# Mutating an antibody Fv against a Paracoccaceae cysteine rich repeat protein

The target was a cysteine rich repeat protein from Paracoccaceae.

Target sequence: MRRIFGLQGLALAAMLVAQATYARADMMTACSSEVARYCANVSEGRGRVSACLASYMGQLGAACRPEVQAVGKSRLTPSYVRKVFNPAFRLALPQVCTGPAAQYCPGMTPGEGRVFACLYAYSDRVGKTCSDAAQVALKQVQ

Starting Fv, numbered sequentially along each chain: VH: QVQLVQSGGGVVQPGRSLKLSCLASGYIFLLFDQNWVKQRPGRGLEWIGRIRYFTDDTHYNQDFKDRFTISRDKSKNTLYLQMNSLRPEDTAVYYCARRVDDVLLDWGQGTLVTVSS VL: DIQMTQSPSTLSASVGDRVTITCKASENKDDDLSWYQQKPGKAPKLLIYGNSNLHTGVPSRFSGSGSGTDFTLTISSLQPDDFATYYCGQDDDYKYTFGQGTKVEVK

Here is the predicted structure of the unmutated complex.
């Protein structure tokens, strides 16, 4: 439960509520160097920056990685997107996404799940055809 | 803890220019999109535009694109709204707001601009 | 080019009333919808994000619902502190759009 209401200790409740509400802000702070290095061109919103960071999970520092994982498990992340936060996840890349992946996700191997995290991070730019195909592919995997 | 303190408003004649300021504290300024919002007296909220974190790319409501410019000074933690060719309908309270995720979470106190002949 | 249409524009109500405000988007963008409260002379403050999640410190009498293009803010039992203007808002990647507002005033 991200909201705690009616608990004793207003100062404690305010701290818990602030952390739950600002989980995205906490991640940005802990990951400031990684955001600057890997994700500076990614648009804010809809969990795009956290998905970008997830596509670089193996390269995140010790302060950053736990915050990205926490965001991935939260209600702030759509259920079908949560799989891309697992670095072992694998899924075949839809053919319509090969161009956008080459453009926005250089150095990422097709078939790696991280490519889907990266494509989601650029969902405002990769075009509707690729974005829809990637979403369908993610939703069909259990 | 997060504060957005606004300044720079006042009364100006039509056709003149004015630059509004918004001083940010309590967070890392460059890490978040910053927004401007207009509210005419007795009217609703109207989004003007934003400046994006890190890249300083800007996006504008089409109605303001030709006369208003958003910028920031990272060394001063200050967001700016440059308003040119002011008209009587620009008379409004102007708010700055920090975006977190998909919401305008933290707001400044507002700055009144009055454009009258 | 998303338009957000709120209804009603003005609502007269008494303490204890159930109040319902609607917001309709001209397009389904699959975006999170937010609700804001604004009192005279004050900046807006966030009430609800992601269609239905209460922001920190917001009383439980406030609730949000809806998806796609149709969204609702409900106040289950209006209190004196709730007389204010309410706005829906939606972030559409490159712009933010507000509804025109709903003023809730004393009957």
């Amino acid at each position: 439960m991200r909201r705690i209401f009616g608990l004793q200790g207003l100062a404690l409740a305010a701290m818990l509520v602030a952390q739950a509400t600002y989980a995205r802000a906490d991640m940005m702070t802990a990951c400031s160097s990684e955001v600057a290095r890997y994700c500076a061109n990614v648009s804010e919103g809809r969990g795009r920056v956290s998905a970008c960071l997830a596509s670089y999970m193996g390269q995140l520092g010790a302060a950053c990685r736990p915050e990205v994982q926490a965001v991935g498990k939260s209600r702030l992340t759509p259920s079908y997107v949560r799989k891309v936060f697992n670095p072992a996840f694998r899924l075949a890349l839809p053919q319509v996404c090969t161009g956008p992946a080459a453009q926005y996700c250089p150095g990422m191997t097709p078939g790696e799940g991280r490519v889907f995290a990266c494509l989601y991070a650029y969902s405002d730019r990769v075009g509707k055809t690729c974005s829809d195909a990637a979403q369908v592919a993610l939703k069909q995997v259990q | 803890q997060v504060q957005l303190v606004q300044s720079g408003g006042g009364v100006v004649q039509p056709g003149r220019s004015l630059k509004l300021s918004c001083l940010a504290s309590g967070y890392i300024f460059l890490l978040f999109d910053q927004n401007w919002v207009k509210q005419r007296p007795g009217r609703g909220l109207e989004w003007i535009g934003r400046i994006r974190y890190f890249t300083d790319d800007t996006h504008y409501n089409q109605d303001f694109k030709d006369r208003f410019t958003i910028s920031r000074d990272k060394s001063k933690n200050t967001l700016y709204l440059q308003m040119n060719s002011l008209r009587p309908e620009d008379t409004a309270v102007y708010y700055c707001a920090r975006r977190v995720d998909d919401v305008l979470l933290d707001w400044g106190q507002g700055t009144l601009v009055t454009v009258s002949s | 080019d998303i338009q957000m249409t709120q209804s009603p524009s003005t609502l007269s109500a008494s303490v204890g009333d159930r109040v319902t405000i609607t917001c309709k988007a001209s397009e389904n963008k699959d975006d999170d919808l937010s609700w804001y409260q604004q009192k005279p002379g004050k900046a807006p403050k966030l009430l609800i994000y992601g269609n239905s999640n209460l922001h920190t410190g917001v009383p439980s009498r406030f609730s949000g619902s809806g998806s796609g293009t149709d969204f609702t803010l409900t106040i289950s039992s209006l209190q004196p502190d709730d007389f204010a203007t309410y706005y829906c808002g939606q972030d559409d990647d490159y712009k933010y759009t507000f509804g025109q507002g709903t003023k809730v005033e004393v009957k």

All structures and outcomes below were predicted by a structural model, so they are plausible but untested by experiment.

## VH Y53P

Tyr53 in CDR-H2 lay against target Met28 and Val42 and hydrogen-bonded to the backbone of Cys39 and Val42. Proline here was strongly disfavored by the calculation, so the starting Fv remained the working design. The mutant could not be placed reliably on the target. Proline has neither the aromatic ring nor the hydroxyl, and it may also have distorted the loop.

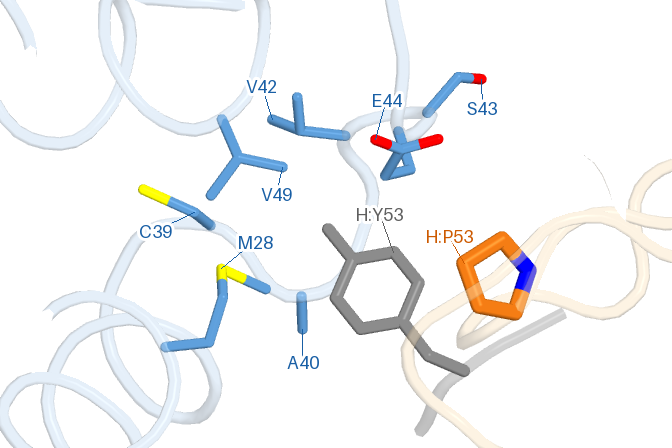
VH Y53P near target Met28, Cys39 and Val42, with the old side chain in gray, the new one in orange and target residues in blue. Here and below, any dashes link polar atoms that lie close in one sampled model; only those that persist from model to model count as bonds in the text.

## VH D101E

Asp101 in CDR-H3 made a hydrogen bond through its backbone to target Glu44. The calculation favored glutamate, and this mutant became the working design. Glu101 kept that bond, formed a salt bridge with target Arg24, hydrogen-bonded to the backbone of Arg46 and Gly47, and rested against Arg24, Gly45 and Leu76. Since the charge was unchanged, the likely gain was reach: an extra methylene brought the carboxylate to partners that aspartate had missed.

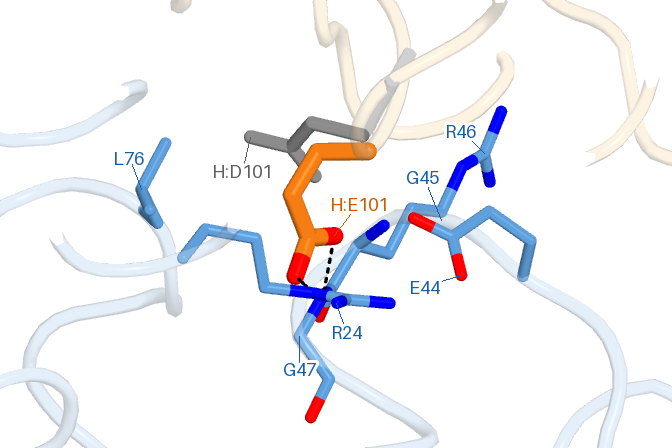
VH D101E with target Arg24, Glu44 through Gly47, and Leu76.

## VH F54L and VH R99L

Phe54 in CDR-H2 covered target Val35, Ala36 and Ala40. Arg99 in CDR-H3 lay along target Glu44 and hydrogen-bonded to its backbone, close to the like charge of Arg48. Together, the leucines were heavily disfavored, and neither was kept. No dependable binding mode emerged. Reduced hydrophobic coverage or the loss of arginine's hydrogen bond could have been responsible, but the pair did not separate these effects.

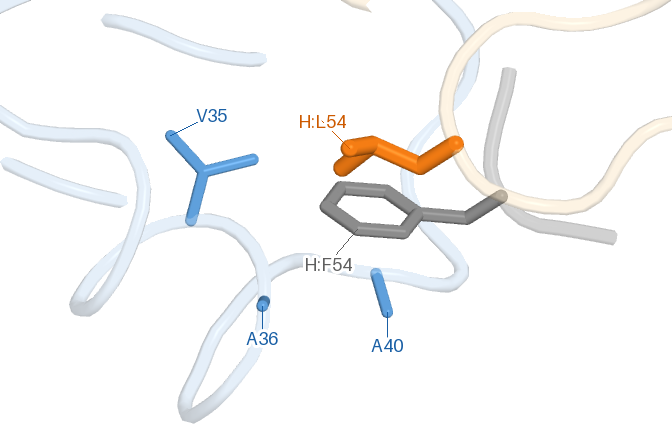
VH F54L beside target Val35, Ala36 and Ala40.

## VH V100Y

Val100 in CDR-H3 sat against target Arg24. Tyrosine was disfavored by a wide margin, and valine stayed. The modelled complex was too uncertain to read contacts from. One possibility is that the large ring did not fit where a compact, branched side chain had been, and so displaced the neighboring VH Glu101.

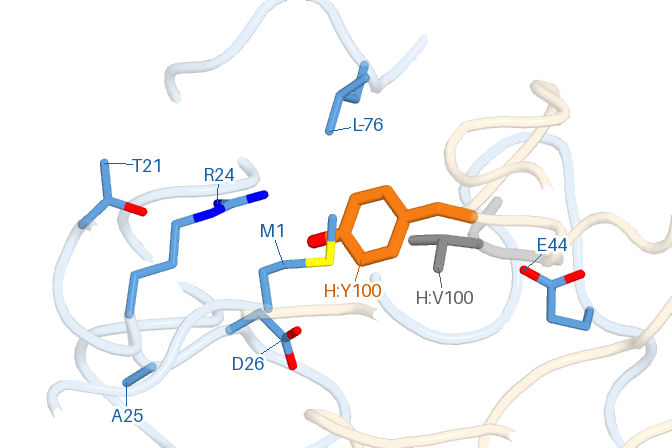
VH V100Y near target Thr21, Arg24 and Ala25.

## VH Y53M and VH R99N

This mutant replaced Tyr53, which touched target Met28, Cys39 and Val42, along with Arg99, the partner of target Glu44. The calculation strongly disfavored the combination, leaving the working design unchanged. It found no convincing placement for the Fv. Methionine is hydrophobic but has no hydroxyl, while asparagine is polar but short and uncharged, so either may have been an incomplete substitute.

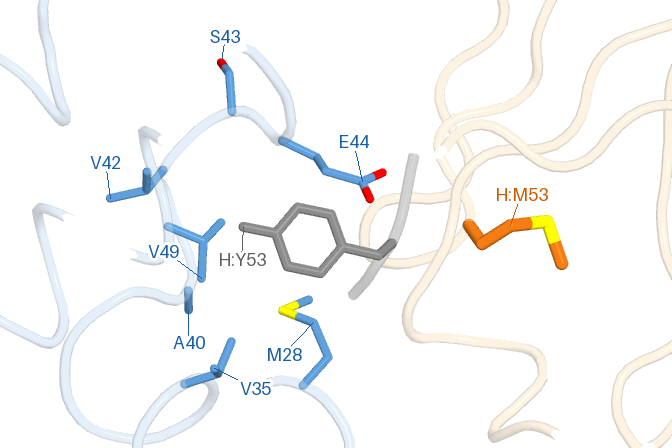
VH Y53M among target Met28, Val35, Ala40 and Val42.

## VH I28V

Ile28 in CDR-H1 leaned on target Thr29. Shortening it to valine was disfavored, and isoleucine was retained. Val28 only grazed Thr29, which suggests that even this small patch of packing was useful. A new contact between VL His55 and target Tyr22 evidently did not compensate.

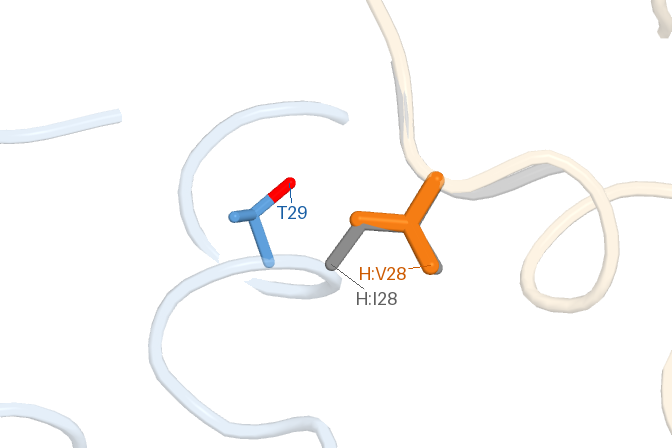
VH I28V next to target Thr29.

## VH D102T and VL D32Y

VH Asp102 in CDR-H3 contacted target Gly45 and Arg46 and hydrogen-bonded to the Arg46 backbone. VL Asp32 in CDR-L1 just brushed the same arginine. The pair was favored by the calculation, and both mutations entered the working design.

VH Thr102 lost the hydrogen bond but stayed against Arg46, VL Tyr32 now packed there too, and VL Asp91 gained a salt bridge to it. Arginine offers a flat face and an aliphatic stem as well as a charge, so packing plus a well-placed carboxylate may have suited it better than a crowd of aspartates. Neither mutation could be credited alone.

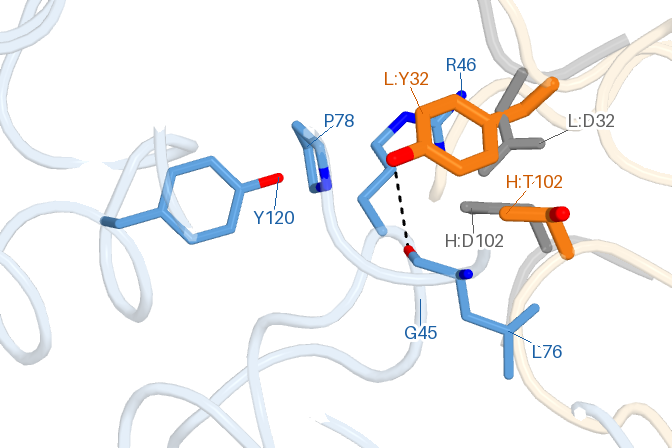
VH D102T and VL D32Y with target Gly45, Arg46, Leu76, Pro78 and Tyr120.

## VL D93W

In the working design, Asp93 in CDR-L3 formed salt bridges with target Arg46 and Arg48. Tryptophan was strongly disfavored and was dropped. It lay against Arg48 with no charge to pair, and across the interface VH Tyr53 lost its hydrogen bond to target Cys39 and its contact with Glu44. The missing charge may have mattered, but those distant changes suggest that the bulky ring also shifted the Fv.

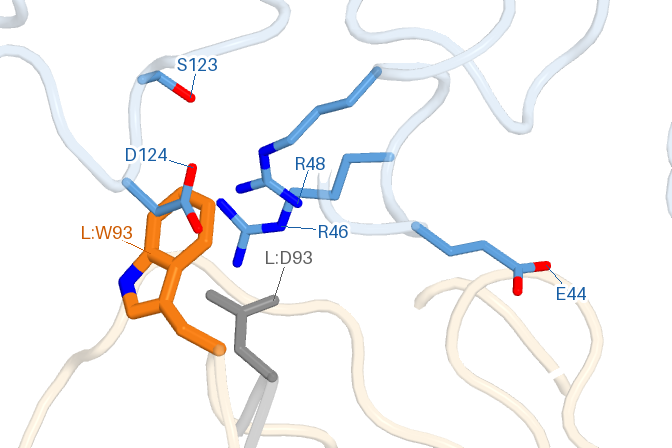
VL D93W near target Arg46, Arg48 and Asp124.

## VL D91E

Asp91 in CDR-L3 held target Arg46 through a salt bridge and a hydrogen bond from its own backbone. The calculation favored the longer acid, which was carried forward.

Glu91 kept both interactions, and VH Arg99 gained a salt bridge with target Glu44. The added length perhaps let the loops settle differently while still holding Arg46. Meanwhile, VH Tyr53 lost its contact with target Glu44 and VL Asp93 lost its salt bridges. Those bridges thus seemed dispensable here, making bulk a more plausible explanation for the D93W result.

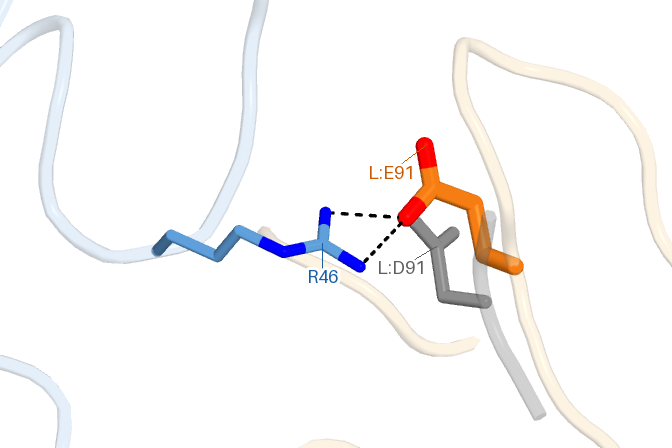
VL D91E beside target Arg46.

## VH R52T

Arg52 in CDR-H2 hydrogen-bonded to the backbone of target Ala40 and Val42, although it sat near the positive charge of target Arg125. Threonine proved heavily disfavored, so arginine remained. Thr52 made no lasting target contact, and VH Arg99 lost its packing against target Glu44, while VL Tyr94 picked up hydrogen bonds to target Ser43 and Asp124. Reaching the target backbone was apparently worth more than relieving the repulsion.

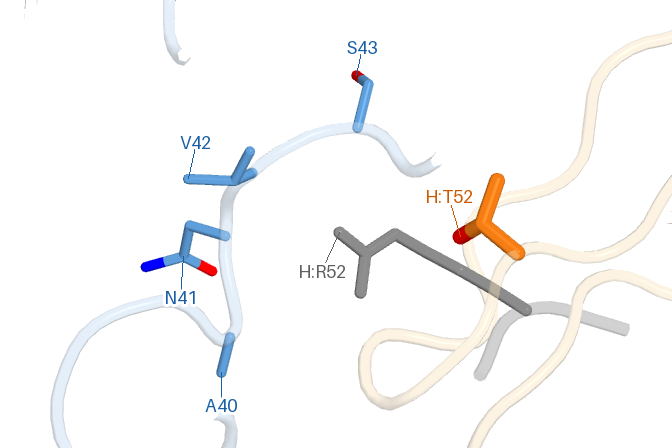
VH R52T with target Ala40, Asn41, Val42 and Ser43.

## VH R99F

By now Arg99 engaged target Glu44 through packing, a salt bridge and a hydrogen bond to its backbone, while lying near target Arg46 and Arg48. The calculation strongly disfavored phenylalanine, and it was not adopted.

The ring scarcely reached Glu44. VH Arg52 also lost its bond to target Ala40, and VH Thr102 came away from target Arg46, though VL Tyr94 gained contacts with target Ser43 and Asp124. Unlike the earlier double mutants, this one isolated position 99, and it pointed to a need for a long, positive hydrogen-bond donor.

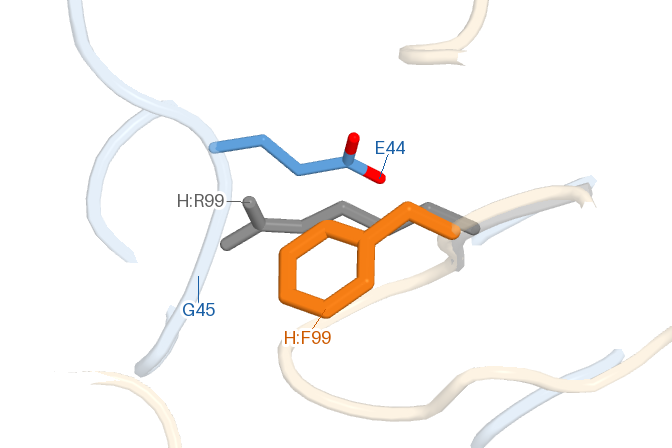
VH R99F beside target Glu44 and Gly45.

## VL E91W

Glu91 paired its charge with target Arg46 and also bonded to it through its own backbone. Tryptophan was disfavored by a large margin, and the working design kept glutamate. The backbone bond survived, but the salt bridge vanished and VH Arg99 no longer packed against target Glu44. Both acids tried here had made that bridge, so charge probably mattered, although the size of the indole could have added to the penalty.

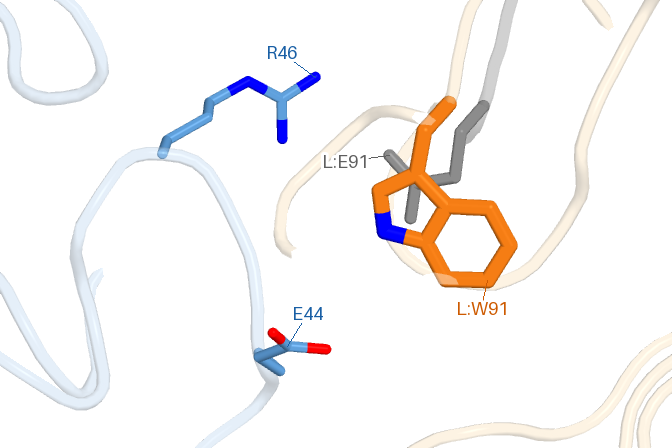
VL E91W with target Glu44 and Arg46.

## VL Y32V

Tyr32 in CDR-L1 rested on target Arg46. The calculation disfavored valine, so tyrosine stayed. Val32 had no consistent contact with the target. VL Asp30 came up against Arg46 instead, and VH Arg99 lost its salt bridge to target Glu44. Valine was probably too short to cover the arginine, which supported a role for the ring without settling what VH D102T had contributed.

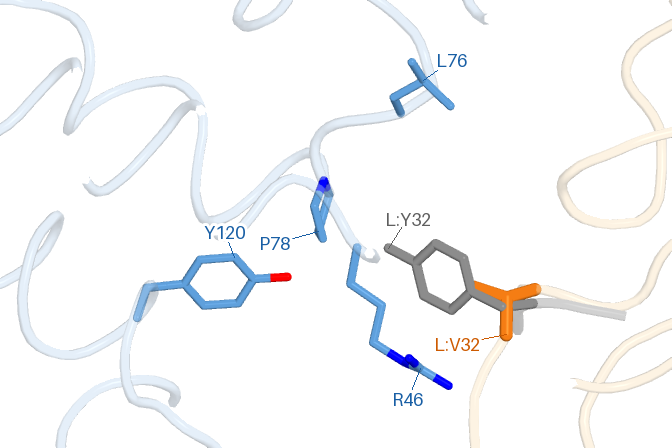
VL Y32V near target Arg46, Leu76, Pro78 and Tyr120.

## VH E101L

Glu101 linked target Arg24 with the loop from Glu44 to Gly47 and also touched Leu76. Leucine was strongly disfavored by the calculation and was discarded. The mutant had no trustworthy bound arrangement. Leucine can pack, but its side chain cannot form salt bridges or hydrogen bonds, so the likely loss was the polar network around the carboxylate.

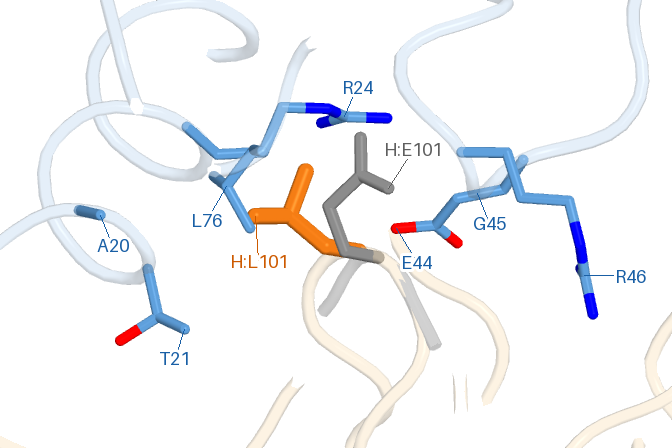
VH E101L laid onto the working design's pose, with target Arg24, Glu44, Gly45, Arg46 and Leu76.

## The resulting design and what the predictions favored

The best design carried VH D101E, VH D102T, VL D32Y and VL D91E. The calculation strongly favored it over the starting Fv and modelled its interface with confidence.

Final sequence: VH: QVQLVQSGGGVVQPGRSLKLSCLASGYIFLLFDQNWVKQRPGRGLEWIGRIRYFTDDTHYNQDFKDRFTISRDKSKNTLYLQMNSLRPEDTAVYYCARRVETVLLDWGQGTLVTVSS VL: DIQMTQSPSTLSASVGDRVTITCKASENKDDYLSWYQQKPGKAPKLLIYGNSNLHTGVPSRFSGSGSGTDFTLTISSLQPDDFATYYCGQEDDYKYTFGQGTKVEVK

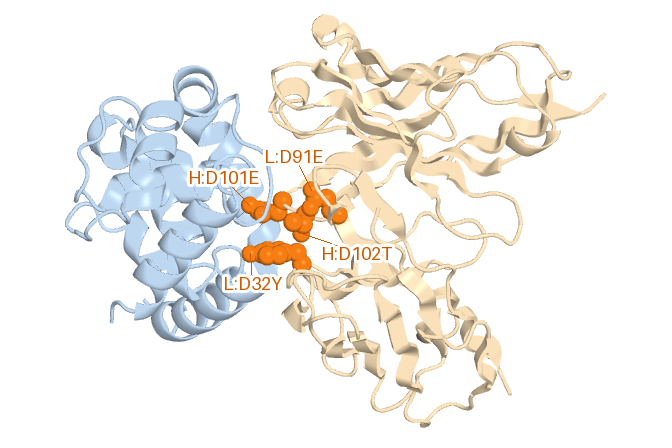
The whole final complex, with the target in pale blue, the Fv in pale orange and the side chains that differ from the start as orange spheres.

The predictions favored a binder that gripped the target loop from Ala40 to Gly47 with long polar side chains. Glutamate at VH 101 reached both that loop's backbone and target Arg24. Arginines at VH 52 and VH 99 also bonded to the loop's backbone, with the latter pairing with target Glu44, and both were preferred despite positive charges nearby. Target Arg46 was best served by glutamate at VL 91 and an aromatic ring at VL 32, accompanied by threonine at VH 102, which was never tested alone.

Along the target surface from Arg24 to Ala36, the predictions favored keeping a compact valine at VH 100, isoleucine at VH 28 and tyrosine at VH 53. Phenylalanine at VH 54 probably belonged in that group, though it was changed only in a double mutant. The changes to avoid were proline at VH 53, bulky rings at VH 100 or VL 93, shorter side chains that fell out of contact, and hydrophobic replacements for the charged residues that held the target loop.